The target is the HalOD1 output domain-containing protein from Halorussus.

Target sequence: MIDDSDSRLGRVEHDPTTGTYYTNHAGEDAPPSAVVPNALAEITDRRIESLRPLQQVVDPDALDQVFDESAVDDADEVDVSFVYVGFEVNVSSSGVIVLEPVDDEE

Starting nanobody, numbered sequentially along the chain: QVQLVESGGGLVQAGGSLRLSCAASGSISDGDDVGWYRQAPGKQRELVAAIISGNLYVYADSVKGRFTISRDNAKNTVYLQMNSLKPGDTAVYYCNLRRKTGGRVDDYWGQGTQVTVSS

The predicted pose of the binder on its target:
Amino acid sequence: MIDDSDSRLGRVEHDPTTGTYYTNHAGEDAPPSAVVPNALAEITDRRIESLRPLQQVVDPDALDQVFDESAVDDADEVDVSFVYVGFEVNVSSSGVIVLEPVDDEE
Amino acid sequence: QVQLVESGGGLVQAGGSLRLSCAASGSISDGDDVGWYRQAPGKQRELVAAIISGNLYVYADSVKGRFTISRDNAKNTVYLQMNSLKPGDTAVYYCNLRRKTGGRVDDYWGQGTQVTVSS
Repeated sequence: MIDDSDSRLGRVEHDPTTGTYYTNHAGEDAPPSAVVPNALAEITDRRIESLRPLQQVVDPDALDQVFDESAVDDADEVDVSFVYVGFEVNVSSSGVIVLEPVDDEE
Repeated sequence: QVQLVESGGGLVQAGGSLRLSCAASGSISDGDDVGWYRQAPGKQRELVAAIISGNLYVYADSVKGRFTISRDNAKNTVYLQMNSLKPGDTAVYYCNLRRKTGGRVDDYWGQGTQVTVSS
């Protein structure tokens, strides 16, 4: 069955002028802990199971809780950064996730 | 029980720097969440910076690029380097340690240290 409404988890957009990739997290169905590995699998053209598990780098539940427990009125008030699979990952409370290749890792 | 004591606050001119320290009475492990919050008069306490699960660095948008959180587990100390200070950074700064043990979450707070940034 093909779901025509399927926004593929971790679907990325690429800005070729900066070399930066963008994706989004949205609520319970698209939490950062699910979006980030799927986005990097797409960016690197790898199967998601071949990536280092996110849990070995960061606590996935803790990452998601940063944005689930926020009591802020402004969606742009916090962001989270970490390095994963050769990318610097920035997750914003606005819903934007930015992924940039790190210069020191291949 | 963990006790947290902040130090390093004070009066500083805009554009200046301060380094806050938070000494813990017990060991800090990589599994602990550590952070700095601030509260200005009449406002709610807000997150400034945190290290979650050992390597997730979280910053409020208003301080990103100017403040750096770090920790030294061997010294049981958490730091906040504050550069390019603005009058809007004036607040009492609180250190926080959050420890998760078997589904239980324990929060420890320091007494706070005043930071005042003059124009």

All structures and binding outcomes described here are computed, and none has been measured.

## Round 1: D33F and Y57W

Binder Asp33, in CDR1, has no steady contact with the target, while Tyr57, in CDR2, makes a backbone-to-backbone hydrogen bond with target Ser81. Together, D33F and Y57W are predicted to diminish binding. The variant cannot be placed on the target with confidence, and neither aromatic can be blamed individually. The starting sequence remains the working design.

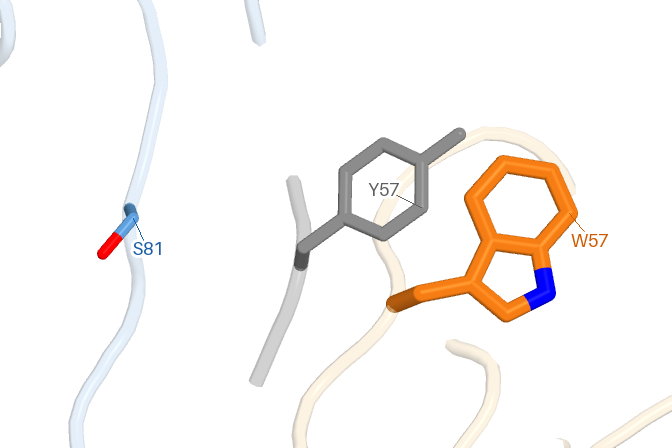
Y57W beside target Ser81, with the old side chain in gray, the new one in orange and the target in blue. The close-ups each come from a single predicted structure, whose polar contacts are dashed; some don't hold up in repeat predictions, and the text doesn't count them.

## Round 2: S53K and L56Y

S53K changes a CDR2 serine that grazes target Asp59 and Ala62. L56Y changes a nearby leucine nestled against target Val58, Ala62, Leu63, Val80 and Phe82. The pair is predicted to bind worse and yields no reliable binding mode. Tyrosine may be too bulky for that hydrophobic patch, although the long lysine could also contribute.

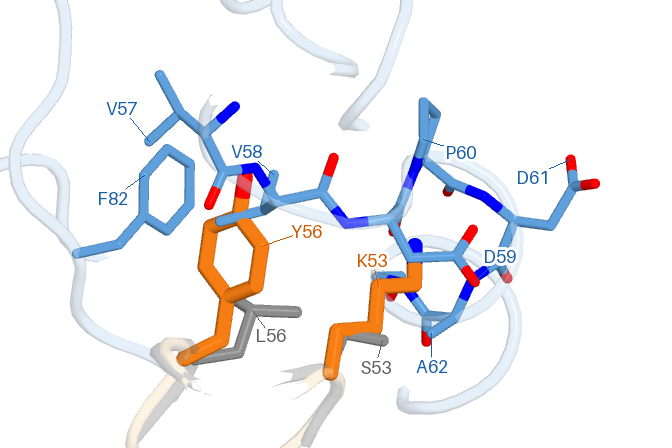
L56Y and S53K laid onto the earlier pose, near target Val58, Asp59, Ala62, Leu63 and Phe82.

## Round 3: Y57R

Y57R puts a positive charge on the binder residue whose backbone pairs with target Ser81. The edit is predicted to be harmful, and the docking becomes uncertain. Arginine can make the same main-chain bond as tyrosine, so the contacts do not explain the loss.

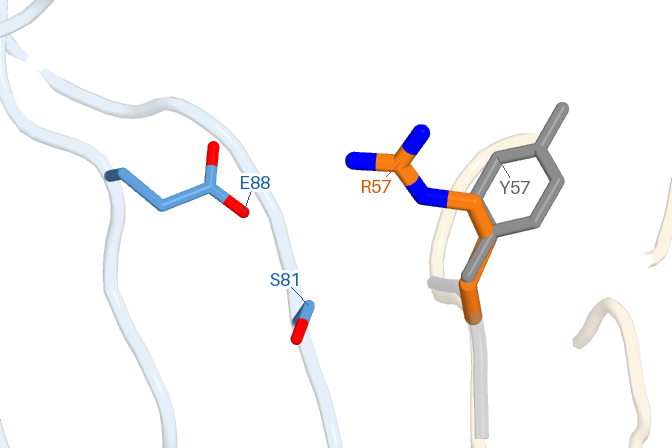
Y57R with target Ser81 and Glu88.

## Round 4: D33F

D33F alone replaces the CDR1 aspartate, which has no consistent target partner. By the score, this variant is inferior to the working design. No trustworthy complex emerges, and with no steady contact to lose at this position, the cause is unclear.

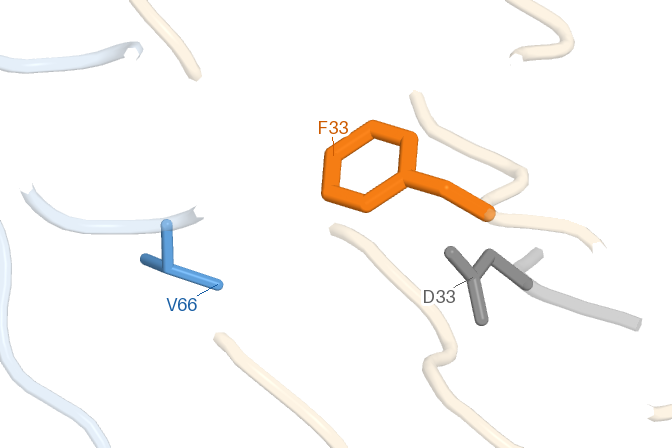
D33F with target Val66.

## Round 5: L56F

L56F enlarges the binder leucine in the patch around target Val58, Leu63 and Phe82 while keeping it nonpolar. The change is predicted to be deleterious, leaving the nanobody without a well-defined position. Since phenylalanine lacks tyrosine's hydroxyl, size or shape looks a likelier problem here than polarity.

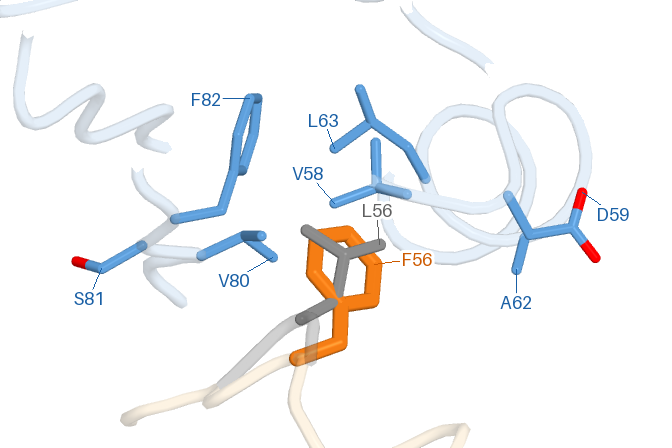
L56F among target Val58, Ala62, Leu63, Val80 and Phe82.

## Round 6: I52F and Y57W

Binder Ile52, in CDR2, lightly brushes the helical target residues Ala62 and Val66. I52F comes with Y57W, at the backbone link to target Ser81. This combination is predicted to bind worse. Its geometry is too uncertain to interpret; a ring at 52 might crowd the helix, but the edits are not separated.

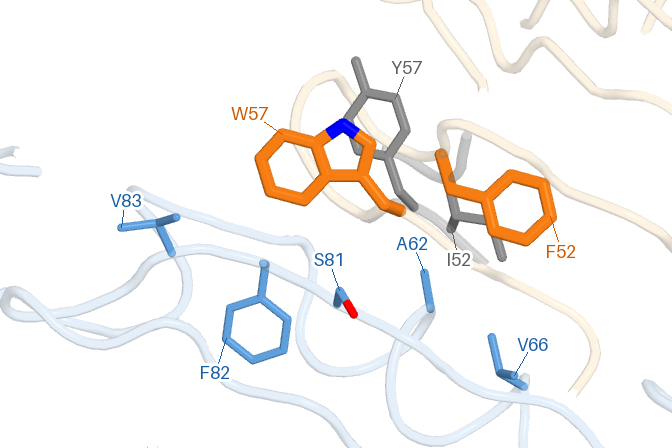
I52F and Y57W with target Ala62, Val66, Ser81 and Phe82.

## Round 7: Y57K and Y59M

Y57K and Y59M replace the CDR2 tyrosines that pair, backbone to backbone, with target Ser81 and Asp79. The edits are predicted to boost binding, and both enter the working design.

Lys57 and Met59 keep the same hydrogen bonds, as expected when two strands lie edge to edge and join through their main chains. The contacts therefore do not account for the gain, and neither edit can claim it alone.

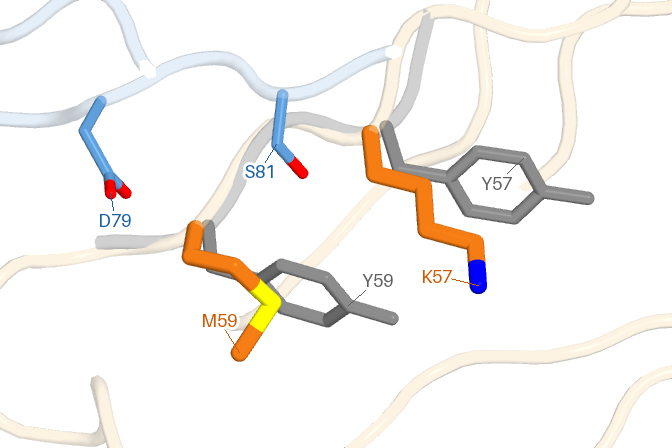
Y57K and Y59M alongside target Asp79 and Ser81.

## Round 8: N55W

Binder Asn55, in CDR2, hydrogen-bonds to the backbone of target Val57. N55W is predicted to be strongly deleterious, and no convincing complex forms. A compact amide suits a close approach to the target's main chain, and a large indole probably cannot reproduce that geometry.

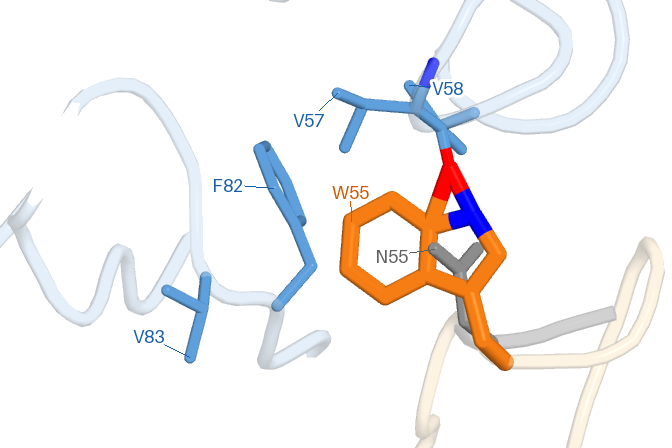
N55W near target Val57, Val58, Phe82 and Val83.

## Round 9: L56V and V58T

L56V shortens the leucine in the hydrophobic patch, and V58T alters binder Val58, which in the working design rests against target Val66 and Val78. The variant is predicted to bind far worse and has no dependable placement. Threonine may bury a hydroxyl among nonpolar groups, or the branching of valine may fit poorly at 56. This round cannot distinguish the two.

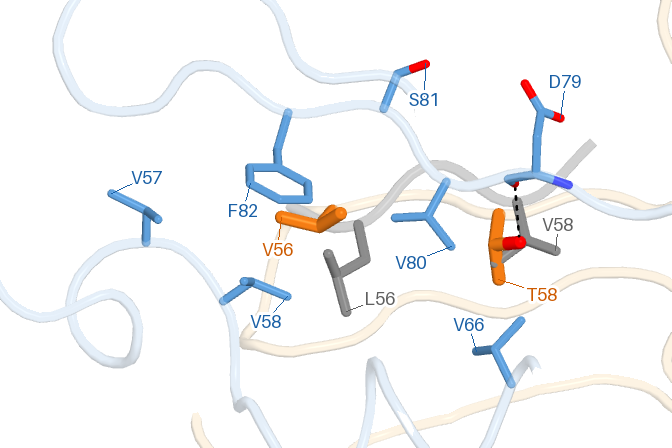
L56V and V58T with target Val58, Val66, Val80 and Phe82.

## Round 10: L56A

L56A leaves only a methyl group where the binder's leucine meets target Val58, Ala62, Leu63, Val80 and Phe82. It is predicted to be highly beneficial and joins the working design.

Ala56 still touches target Val58 and Phe82. Binder Ile52 and Ser53 now also lie against target Val58, and Ser53 gains a hydrogen bond to the backbone of target Asp59, while binder Val58 loses touch with target Val78. The likely reading is that leucine props CDR2 away from the surface and alanine lets the loop settle. A residue with many neighbours can still be too large for its site.

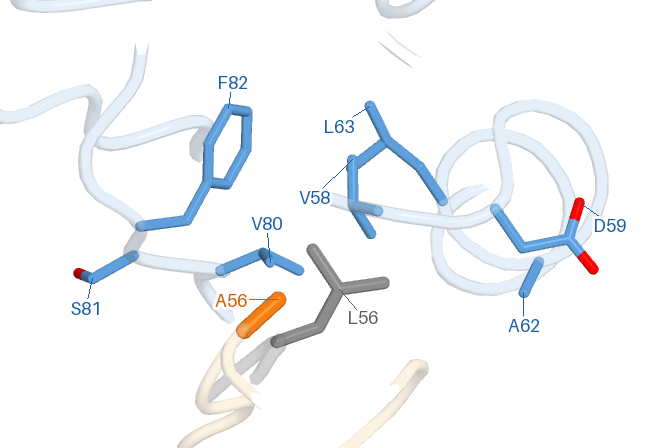
L56A facing target Val58, Ala62, Leu63, Val80 and Phe82.

## Round 11: K100R and D106Y

K100R and D106Y both lie in CDR3, where Lys100 forms a salt bridge with target Asp59 and Asp106 has no lasting target contact. The result is superior by the score, so both edits are carried forward.

In place of the salt bridge, Arg100 leans on target Ala62 and hydrogen-bonds to target Gln65, which binder Arg98 now also touches. Tyr106 finds no regular partner. Arginine's broad guanidinium group plausibly engages this helix better, but removing a negative charge at 106 could also help against an acidic target.

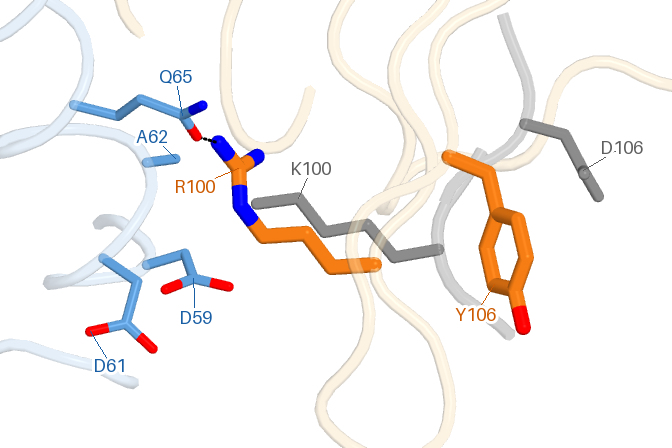
K100R and D106Y with target Asp59, Asp61, Ala62 and Gln65.

## Round 12: D33E and R100F

D33E lengthens a binder residue that just reaches target Ala62, and R100F replaces the arginine lying on target Ala62 and Gln65. Predicted binding is sharply diminished. Neither new side chain holds a target contact, and the binder's framework residues Ala60 and Ser62 lose their packing and hydrogen bonds, respectively, with target Asp76. Losing arginine's polar interaction is a plausible cause, though Glu33 may share the blame.

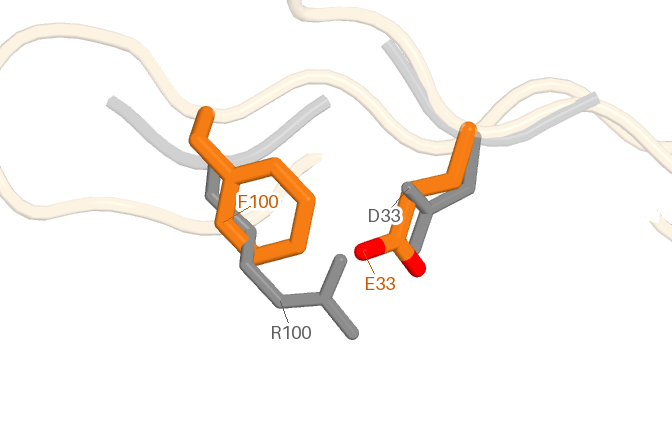
R100F and D33E, with the old binder laid onto the new pose and no target residue near enough to draw.

## Round 13: S53N

Binder Ser53 sits against target Val58 and hydrogen-bonds to the backbone of target Asp59. S53N, a modest enlargement that stays polar, is predicted to be harmful. Asn53 touches Asp59 but keeps neither of serine's interactions, and binder Arg98 comes away from target Gln65. The backbone bond seems to depend on the short reach of the serine hydroxyl.

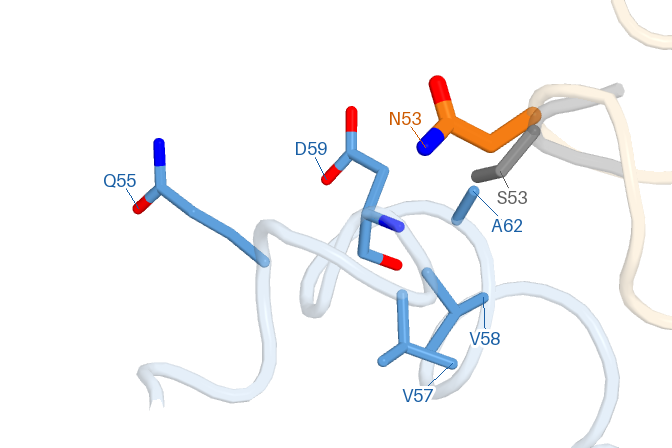
S53N near target Val58, Asp59 and Ala62.

## Round 14: S53L and K57T

S53L removes the hydroxyl that bonds to target Asp59, while K57T puts a branched residue opposite target Ser81. By the score the pair is far inferior, and its orientation on the target is unresolved. Leucine is larger than serine and its side chain cannot hydrogen-bond, which may explain the drop, but an effect of threonine cannot be excluded.

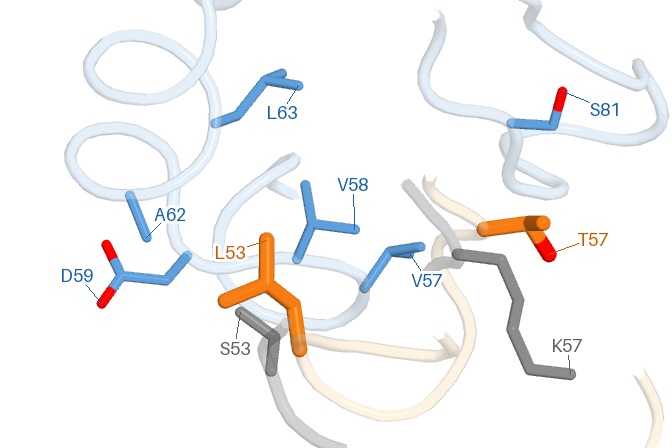
S53L and K57T with target Val58, Asp59, Ala62 and Ser81.

## Round 15: D33F and K57W

D33F replaces the binder aspartate that skims target Ala62, and K57W replaces the lysine paired with target Ser81. This variant is predicted to bind better and becomes the working design.

Phe33 only brushes target Ala62 and Val66, and Trp57 retains the backbone bond. The new packing appears in the framework, with binder Tyr37 on target Glu69 and binder Leu47 on target Val66, although binder Glu46 also nears the like-charged target Asp76.

Phe33 and Trp57 are the same residues that are disfavored in round 1. Their effect depends on the rest of the binder, perhaps because the intervening edits seat it differently.

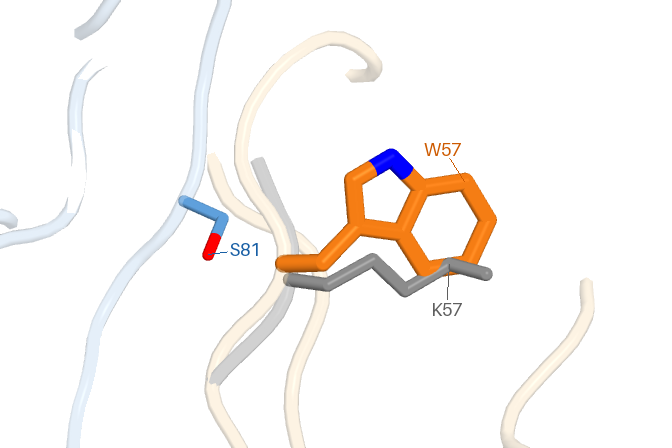
K57W beside target Ser81.

## Round 16: N55M and R100V

N55M changes the binder asparagine that touches target Val57 and bonds to its backbone. R100V changes an arginine that now forms a salt bridge with target Asp59, lies against target Asp61 and hydrogen-bonds to target Gln65. The edits are predicted to be very harmful.

Met55 keeps the packing but loses the hydrogen bond, and Val100 makes no stable contact. The packing by binder Tyr37 and Leu47 also disappears. Binder Glu46 gains a bond to the backbone of target Asp76, but binder Asp61 moves near that residue's charge. Both edits remove polar interactions, so either could drive the loss.

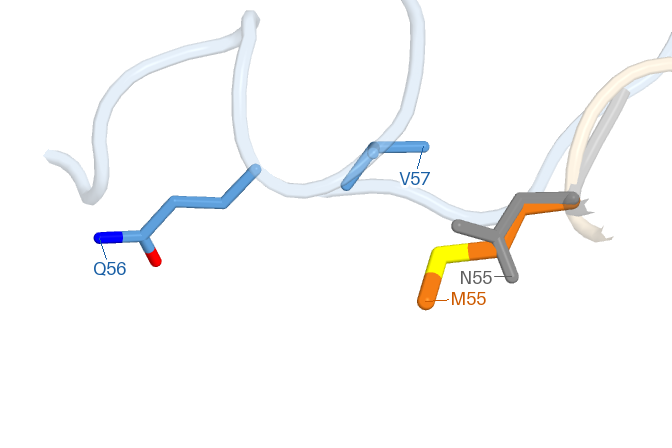
N55M with target Gln56 and Val57.

## Round 17: S53R

S53R places a long, positive side chain where the binder's serine meets target Val58 and the backbone of Asp59. The variant is predicted to bind much worse. Arg53 bonds instead to the backbone of target Gln55, and binder Asn55 no longer packs against target Val57. Arginine apparently overshoots the serine's niche, and it forms no salt bridge with the nearby aspartate.

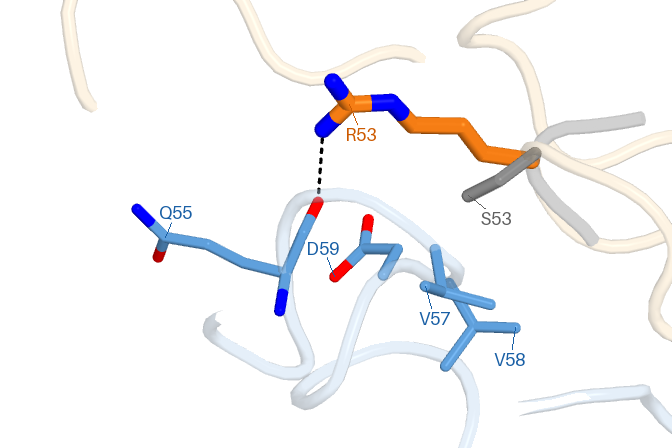
S53R with target Gln55, Val57, Val58 and Asp59.

## Round 18: S53L and N55K

S53L and N55K replace the CDR2 residues that bond to the target backbone at Asp59 and Val57. The combination is predicted to be severely deleterious, with no credible docked arrangement. The edits are not separated, but the result agrees with the idea that this loop needs short polar side chains at these positions.

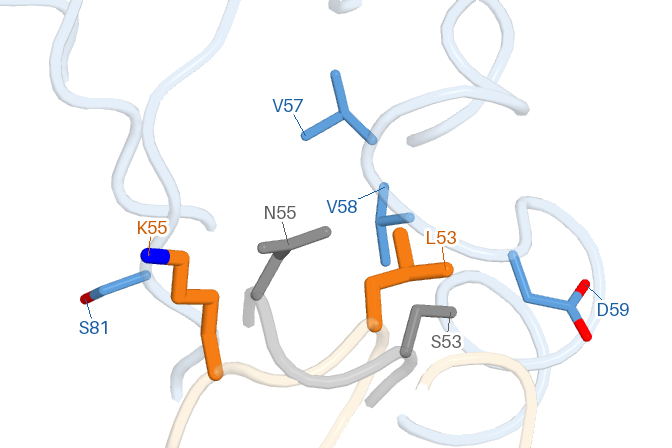
S53L and N55K laid onto the earlier pose, with target Val57, Val58, Asp59 and Ser81.

## Round 19: V58M

Binder Val58 lies against target Val66 and Val80, between a helix and a strand. V58M keeps the position hydrophobic but lengthens it. The edit is predicted to diminish binding greatly, and the complex can no longer be modelled with confidence. The space probably fits a compact valine, so methionine may push the paired strands apart.

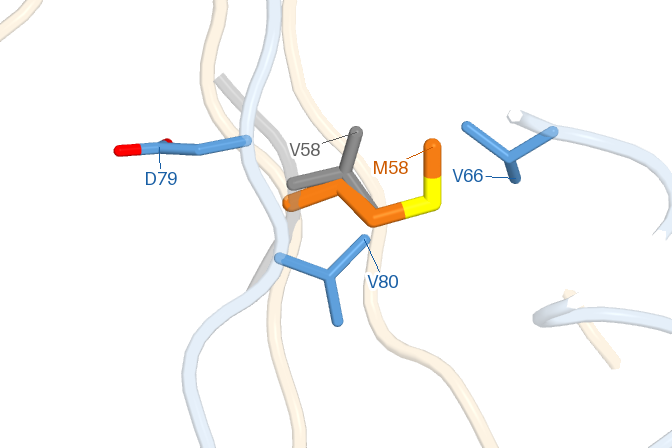
V58M with target Val66, Asp79 and Val80.

## The final design

The best design is the one from round 15, carrying D33F, L56A, Y57W, Y59M, K100R and D106Y relative to the start. It is predicted to bind far better than the starting nanobody, and its interface is modelled with confidence.

Final sequence: QVQLVESGGGLVQAGGSLRLSCAASGSISDGDFVGWYRQAPGKQRELVAAIISGNAWVMADSVKGRFTISRDNAKNTVYLQMNSLKPGDTAVYYCNLRRRTGGRVYDYWGQGTQVTVSS

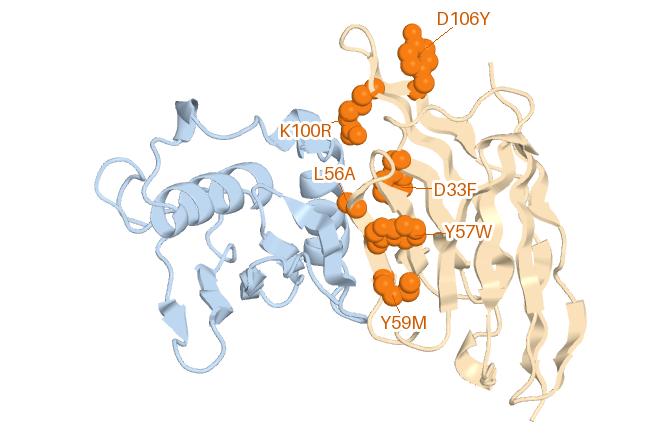
The whole final complex, with the target in pale blue, the binder in pale orange and side chains that differ from the start as orange spheres.

## What the predictions favor

The predictions favor a binder that pairs with the target's strand, joining the backbones of binder residues 57, 59 and 61 to target Ser81, Asp79 and Glu77. Several side chains support this pairing at 57, but their merit depends on the surrounding sequence, as does that of phenylalanine at 33.

Beside the strand, the favored CDR2 is compact. It has alanine at 56 against target Val58 and Phe82, valine at 58 against target Val66 and Val80, and isoleucine at 52 against target Val58 and Ala62. The short polar side chains of binder Ser53 and Asn55 bond to the target's backbone.

Around this core, the models favor arginine at binder position 100, reaching target Asp59 and Gln65. The unedited binder residues Arg98 and Tyr37 engage target Glu69, while framework Leu47, Ser62 and Lys64 meet target Val66, Asp76 and Asp79, respectively.

The predictions argue against aromatic rings at 56, larger residues at 53 or 55, and a longer side chain at 58. On the evidence of paired edits only, they also disfavor a polar residue at 58 and a hydrophobic one at 100.